The target is a glutaredoxin family protein from an Actinomycetota bacterium.

Target sequence: MGTTPPVTVYSLTTCGWSRKAKDYFRQRGIEAFVIEYDTAGPALQQKMSAEMRKEGADGFPFVRIGGRVVKGYDPAAYDRLLRGA

Starting binder sequence: SVAKEKRLLRKMEKIIKILRKKSKDKKDLVREMMKDYKLAKKALKELDDSDDDDDSASSISLRKTFYDYYAEMRILINEFYDDFPEEITSILNQ

Modelled complex:
């Protein structure tokens, strides 16, 4: 299987931990789809907030790898989900 | 180029309204969503390839709205990942 699961990152442009998560994927050549919450329009913010609340998240980064969510910057969790272990 | 951006924005808006309303047969919904996402991705690529000198506030606002709709489509499609993981992986990773 040469296919990487899709990666989506909810980020704040002013958040150091969000920057670390974006750097994690970039350094590994993984194309993450990044949505900057603080620059998103109100409708998009509402969708992002609703998903985060459903998953019990109250901060950034919020990372989805395939069907799994990792709350916060957790490279060990990212590693595990990207390798399928 | 404002006219091209408005046409693409209207197309995106129609796609988003369809995705927001769908709550029935998951197989048919996912197929429509993936088809609509491919169209939106093509439209976004055309927007990125624009050699447009129009930096007016109106043009900037249209581009921002377009990117917001594209991001929302990705969120909506991801809601069905557990049901159709291989299909959604293929579409989102193209």

All structures and binding effects here are computed estimates that experiments would still have to confirm.

## Round 1: Asn78His

We begin with Asn78His, and predicted affinity for the target is maintained. In the binder's third helix, Asn78 hydrogen bonds to the target's Thr8 and rests against its Arg64. Histidine does both, while also reaching target Pro6 and Val7 and bonding to the backbone of Gly66. The extra contacts bring no clear gain, so the starting design remains the incumbent, the best design so far.

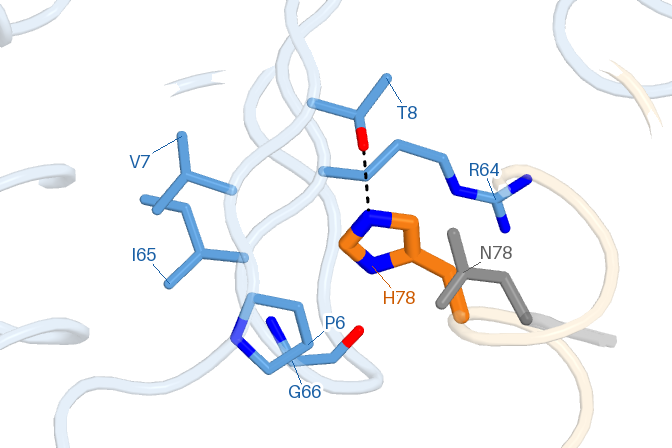
Asn78His beside target Pro6, Val7, Thr8, Arg64 and Gly66, with the old side chain in gray, the new one in orange and target residues in blue. Only one of the repeated predictions is pictured each time, with dashes for its possible hydrogen bonds; only those that persist from model to model count as bonds in the text.

## Round 2: Lys64Arg

Introducing Lys64Arg is expected to leave binding intact. Both long, positively charged side chains reach from helix 3 to hydrogen bond with the backbone of target Thr39, which probably explains the tie. The binder's Arg74 loses its hydrogen bond to target Thr8 at no apparent cost. The incumbent stays.

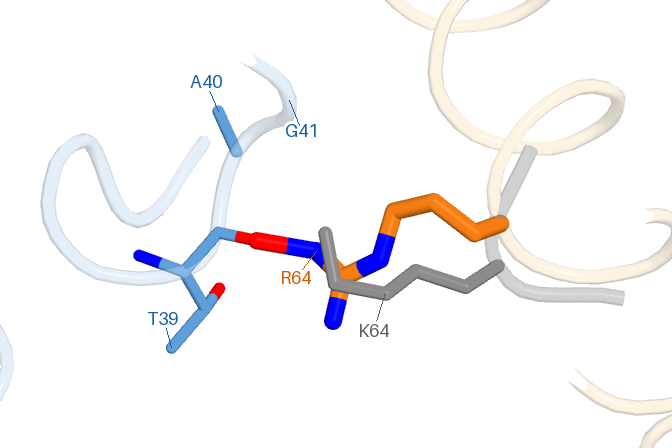
Lys64Arg with target Thr39, Ala40 and Gly41.

## Round 3: Asp82Thr and Leu92Glu

With Asp82Thr and Leu92Glu, the modelled binder grips the target worse. Asp82, in helix 3, forms a salt bridge with target Arg68, whereas neutral threonine only grazes target Gly67. In helix 4, Leu92 lies against target Pro6, a nonpolar ring that glutamate hardly reaches. Either loss could be responsible, and neither mutation is kept.

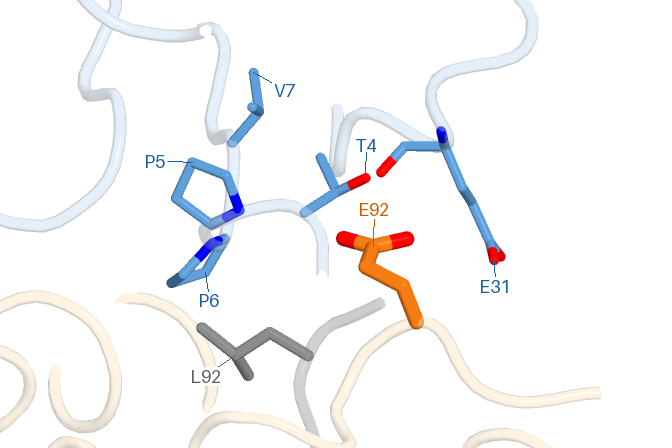
Leu92Glu near target Thr4, Pro5, Pro6 and Val7, with the old binder laid onto the new pose.

## Round 4: Arg20Lys

Next comes Arg20Lys, and computed affinity holds steady. Arg20, in the binder's first helix, only brushes target Ala43, and lysine makes no lasting contact with the target. The swap preserves the charge at a peripheral position, so there is probably little to win or lose. Arginine stays.

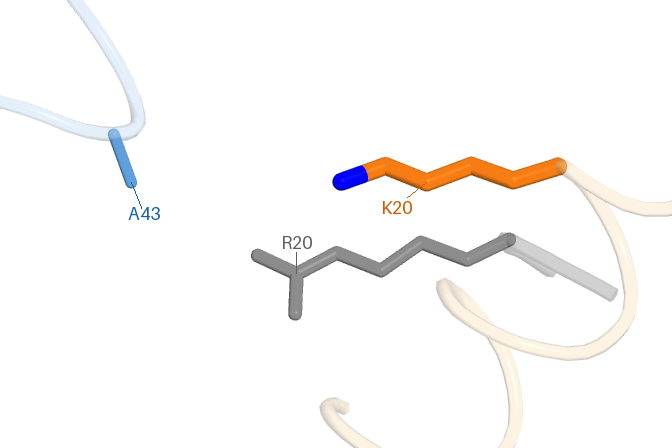
Arg20Lys near target Ala43.

## Round 5: Leu92Ala

Introducing Leu92Ala leaves predicted binding about where it was. Alanine still touches target Pro6, suggesting that a small nonpolar side chain can stand in for leucine here. The hydrogen bond from binder Arg74 to target Thr8 again disappears without a clear penalty. The incumbent keeps Leu92.

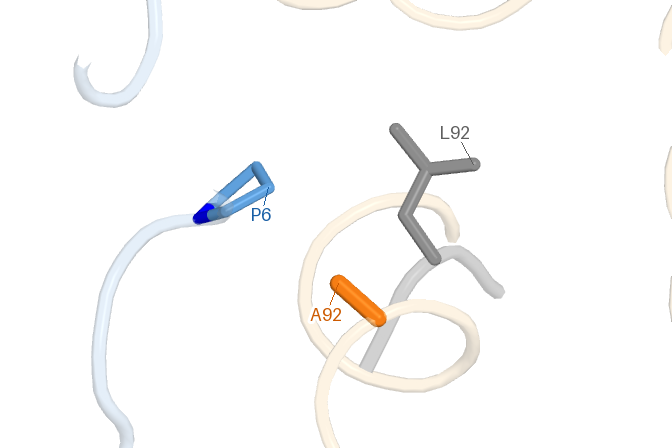
Leu92Ala beside target Pro6.

## Round 6: Thr89Tyr

With Thr89Tyr, the binder is predicted to grip the target better. Threonine in helix 4 contacts target Pro6, while tyrosine covers both Pro6 and Gly66. A broad aromatic ring plausibly suits these loops, where proline and glycine offer surface to lie against.

The changes spread, too. Binder Glu32 gains a salt bridge with target Lys47, and binder Glu72 and Ile75 meet target Leu44 and Met48, respectively. Binder Arg74 and Asn78 both lose their hydrogen bonds to target Thr8. This design becomes the incumbent.

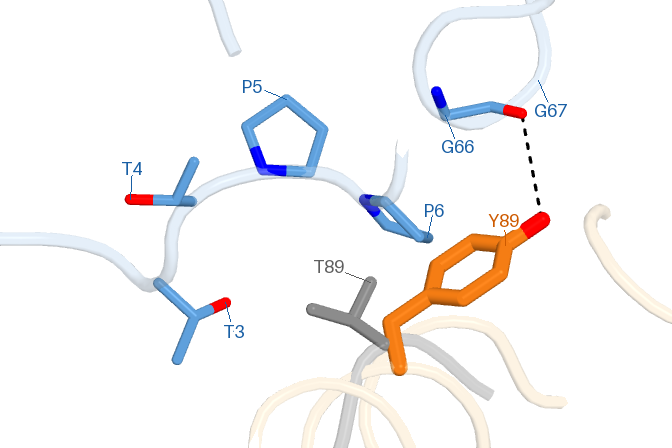
Thr89Tyr with target Thr3, Thr4, Pro5, Pro6, Gly66 and Gly67.

## Round 7: Ala71Phe and Arg74Phe

The pair Ala71Phe and Arg74Phe sharply worsens predicted affinity. Ala71 sits in helix 3 among target Phe33, Ile35 and Leu44, and phenylalanine in its place loses Phe33. Phe74 keeps the arginine's contact with target Phe33 and adds Thr8.

Elsewhere, binder Asp68, Tyr70 and Leu92 come away from target Leu44, Phe33 and Pro6, respectively. The rings may be too bulky to let the helix settle, though this round cannot separate their effects. Both are discarded.

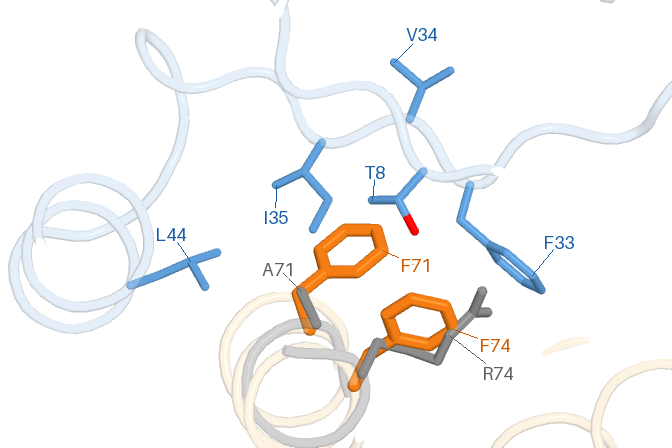
Ala71Phe and Arg74Phe with target Thr8, Phe33, Ile35 and Leu44.

## Round 8: Leu92Lys

Introducing Leu92Lys is predicted to lower binding greatly. Lysine gives up the leucine's contact with target Pro6, and the binder shifts. The contacts that binder Glu32, Glu72 and Ile75 gained in round 6 vanish, and binder Arg20 ends up near the like-charged target Lys47.

Alanine was tolerated here, while lysine and glutamate both appear in designs with weaker predicted binding. That suggests charge is unwelcome beside the proline. Leu92 stays.

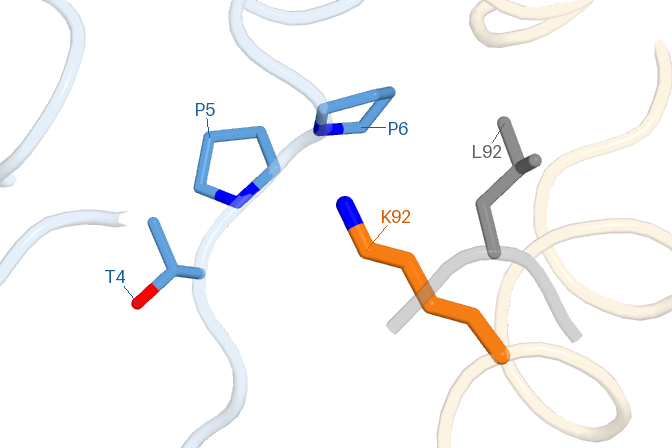
Leu92Lys near target Thr4, Pro5 and Pro6.

## Round 9: Ala71Leu and Glu72His

With Ala71Leu and Glu72His, the modelled grip is much worse. Leucine touches the same target residues as alanine: Phe33, Ile35 and Leu44. Histidine stays against target Lys47 but lacks glutamate's negative charge and loses target Leu44.

Binder Asp68 also loses its hold on target Leu44 and the Gly41 backbone, and binder Ile75 leaves target Tyr10. Losses on both sides of the mutations suggest a poorly seated helix. The incumbent stands.

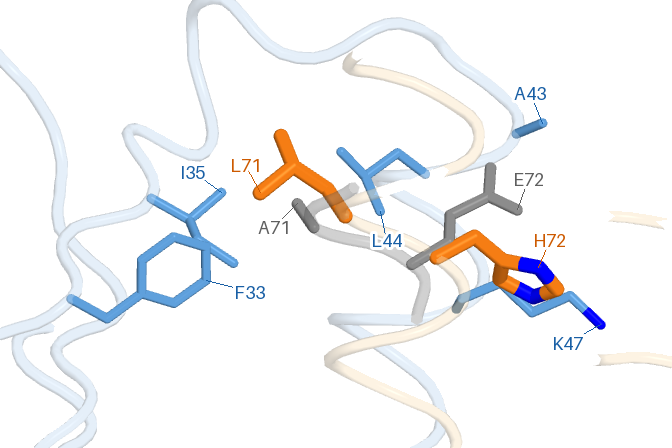
Ala71Leu and Glu72His with target Phe33, Ile35, Leu44 and Lys47.

## Round 10: Glu79Trp

For Glu79Trp, computed affinity worsens. In the incumbent, this helix 3 glutamate forms a salt bridge with target Lys54. Tryptophan can lie along the lysine but cannot pair with its charge, and binder Asp68 also slips off target Leu44. Added surface seems a poor trade for the ion pair, so Glu79 stays.

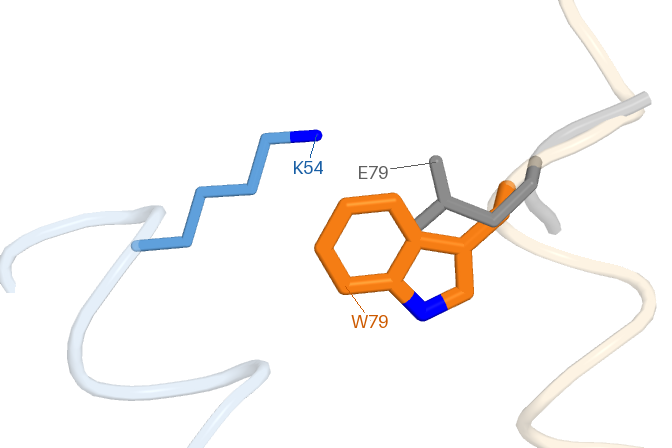
Glu79Trp beside target Lys54.

## Round 11: Ala71Leu

Introducing Ala71Leu alone is expected to lower binding drastically. The complex has no reliable pose, so the leucine's contacts cannot be read. Still, this mutation is enough to do severe damage without Glu72His. Together with round 7, it suggests that the space among target Phe33, Ile35 and Leu44 fits a methyl group and little more. Alanine stays.

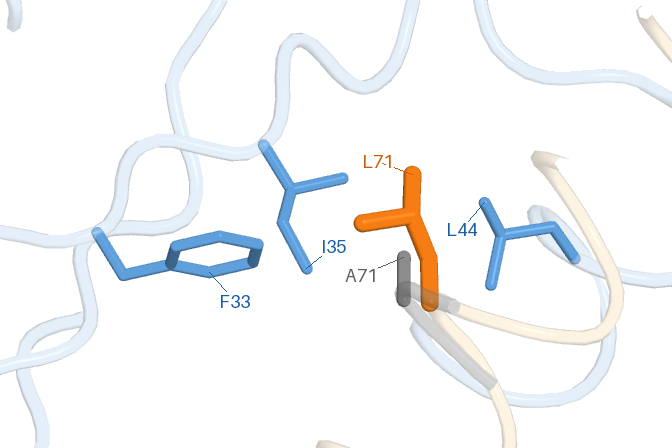
Ala71Leu with target Phe33, Ile35 and Leu44.

## Round 12: Glu72Asp

With Glu72Asp, the binder's predicted grip is worse. Glutamate lies against target Leu44 and Lys47. Aspartate, a carbon shorter, forms a salt bridge with Lys47 but no longer reaches Leu44. Binder Ile75, Glu79 and Tyr81 also lose target Met48, Lys54 and Gly67, respectively. Reach appears to matter as well as charge, and the incumbent keeps Glu72.

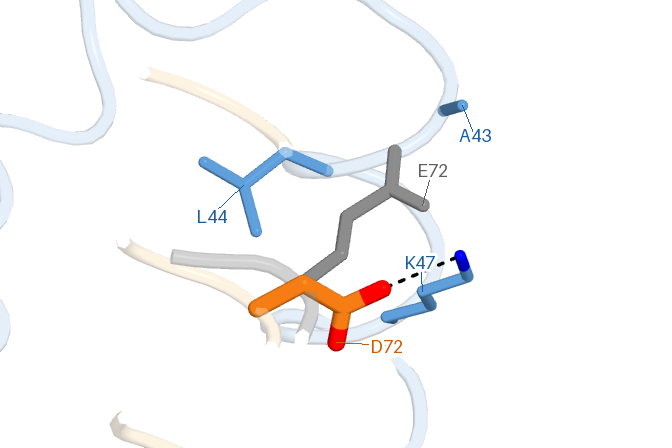
Glu72Asp with target Ala43, Leu44 and Lys47.

## Round 13: Glu72Asp and Asn78Asp

Combining Glu72Asp with Asn78Asp also worsens predicted affinity. Asp72 behaves as before, with the same losses elsewhere. The incumbent's Asn78 hydrogen bonds to target Glu51 and leans on target Arg64. Aspartate trades that hydrogen bond for a salt bridge with the arginine. Since Glu72Asp is already harmful alone, we can say only that the new ion pair does not rescue it. Neither is kept.

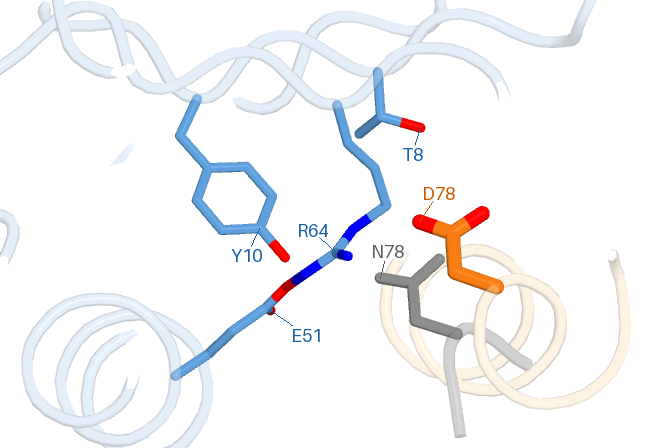
Asn78Asp with target Thr8, Tyr10, Glu51 and Arg64.

## Round 14: Tyr70Phe and Leu76Val

Introducing Tyr70Phe and Leu76Val lowers computed binding. Both positions are in helix 3. Phenylalanine rests on target Phe33 as tyrosine did, and valine, like leucine, only skims target Lys47, so the local contacts don't explain the drop.

Further away, binder Arg74 and Asn78 regain hydrogen bonds to target Thr8, while the round 6 contacts of binder Glu32, Glu72 and Ile75 are lost. Neither mutation can be singled out, and both are dropped.

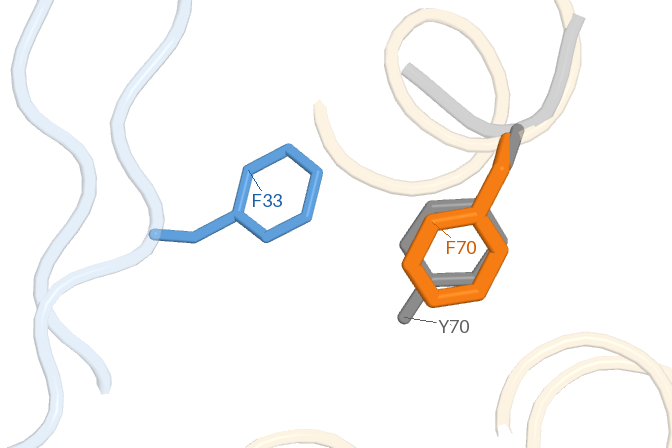
Tyr70Phe beside target Phe33.

## Round 15: Lys64Arg and Asn78His

With Lys64Arg and Asn78His, the binder is predicted to grip the target better. Binder Arg64 gives up the lysine's hydrogen bond and only brushes target Thr39 and Gly41. His78 loses the bond to target Glu51 but nestles against target Pro6, Val7, Thr8 and Arg64, hydrogen bonding to Thr8 and the Gly66 backbone.

Binder Glu79 switches its salt bridge from target Lys54 to target Arg64, and binder Tyr81 gains target Pro5, although the contacts from binder Glu72 to target Leu44 and from binder Ile75 to target Met48 lapse.

Each mutation was neutral in the starting design, so the gain may depend on their combination, on Tyr89, or on both. The pair joins Tyr89 in the new incumbent.

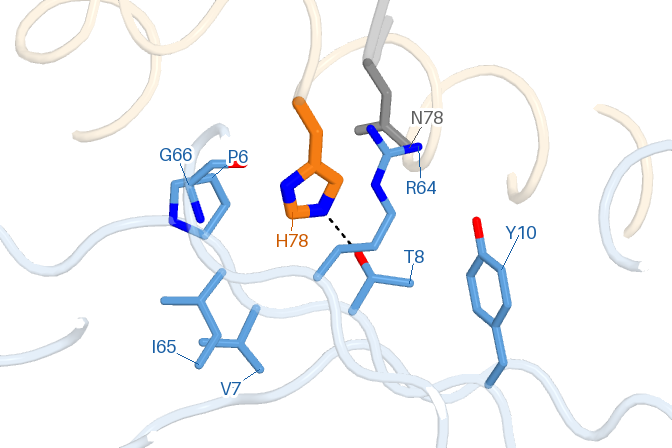
Asn78His with target Pro6, Val7, Thr8, Tyr10, Arg64 and Gly66.

## Round 16: Tyr89Asn

For Tyr89Asn, predicted affinity falls steeply. In the current incumbent, Tyr89 lies against target Thr3 and Thr4, whereas the smaller asparagine just grazes Thr3. Binder Glu32 and Glu79 lose their salt bridges to target Lys47 and Arg64, and binder Arg20 approaches that positive lysine. The ring may help position the whole binder, and it stays.

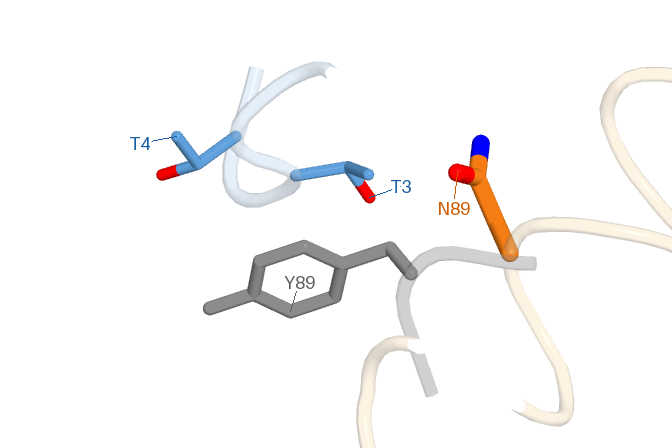
Tyr89Asn with target Thr3 and Thr4.

## Round 17: Tyr89Glu

Introducing Tyr89Glu is also expected to lower binding sharply. Glutamate keeps contact with target Thr3 but loses Thr4. The same salt bridges break, and binder Arg20 again sits near target Lys47. A neutral and a charged replacement fare alike, which points to the missing ring as the likely cause. The incumbent is unchanged.

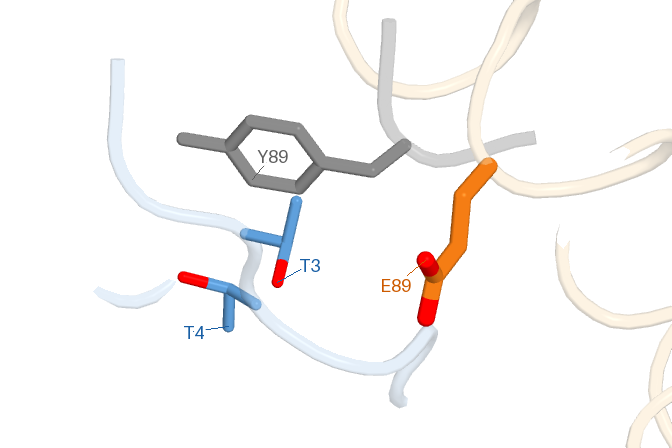
Tyr89Glu with target Thr3 and Thr4.

## Round 18: Tyr70Trp and Glu72Tyr

With Tyr70Trp and Glu72Tyr, the modelled grip is worse. Tryptophan keeps the contact with target Phe33. Tyr72 lies along target Lys47 but cannot form the salt bridge that Glu72 makes in this incumbent. Binder Asp36 pairs with that lysine instead, while binder Glu79 comes near the like-charged target Glu51. Poorer charge matching could explain the result, though the tryptophan may contribute. Neither mutation is kept.

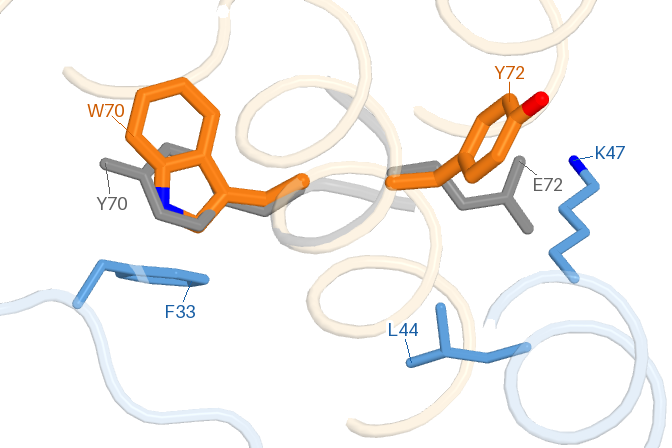
Tyr70Trp and Glu72Tyr with target Phe33, Leu44 and Lys47.

## What this target wants

The best design is the incumbent from round 15, carrying Lys64Arg, Asn78His and Thr89Tyr. Its interface is confidently modelled, and its predicted binding is far better than the starting design's.

Final binder sequence: SVAKEKRLLRKMEKIIKILRKKSKDKKDLVREMMKDYKLAKKALKELDDSDDDDDSASSISLRRTFYDYYAEMRILIHEFYDDFPEEIYSILNQ

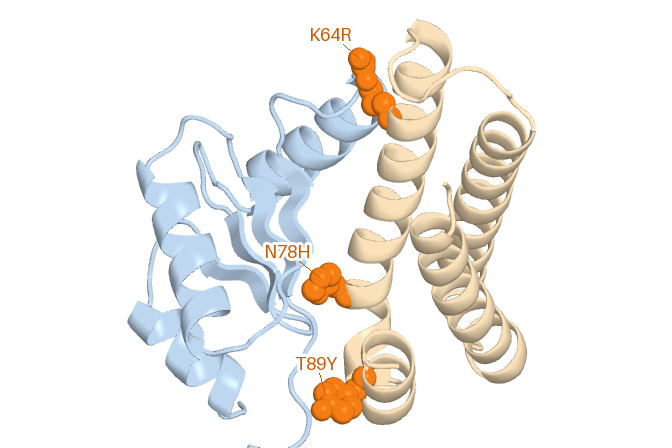
The whole final complex, with the target in pale blue, the binder in pale orange and side chains that differ from the start as orange spheres.

Helix 3 carries most of the interface, and the predictions favor a very small side chain at binder position 71, facing target Phe33, Ile35 and Leu44. Around it, binder Tyr70 and Arg74 cover target Phe33, binder Ile75 meets target Tyr10 and Ile35, and binder Asp68 bonds to the target's Gly41 backbone.

Toward the target's N-terminal loop, the predictions favor a broad ring at binder position 89, where tyrosine does best of the residues tried. Binder Tyr81 covers target Pro5, Pro6 and Gly66. Histidine at 78 offers both a ring and hydrogen bonds, though its predicted benefit appears only alongside the binder's Arg64 and Tyr89.

The models also favor glutamates facing the target's positive residues, with binder Glu32 and Glu72 at target Lys47 and binder Glu79 at target Arg64. They disfavor bulk at binder position 71, charge at 92, a shorter acid at 72, tryptophan in place of Glu79, and small or acidic replacements for Tyr89.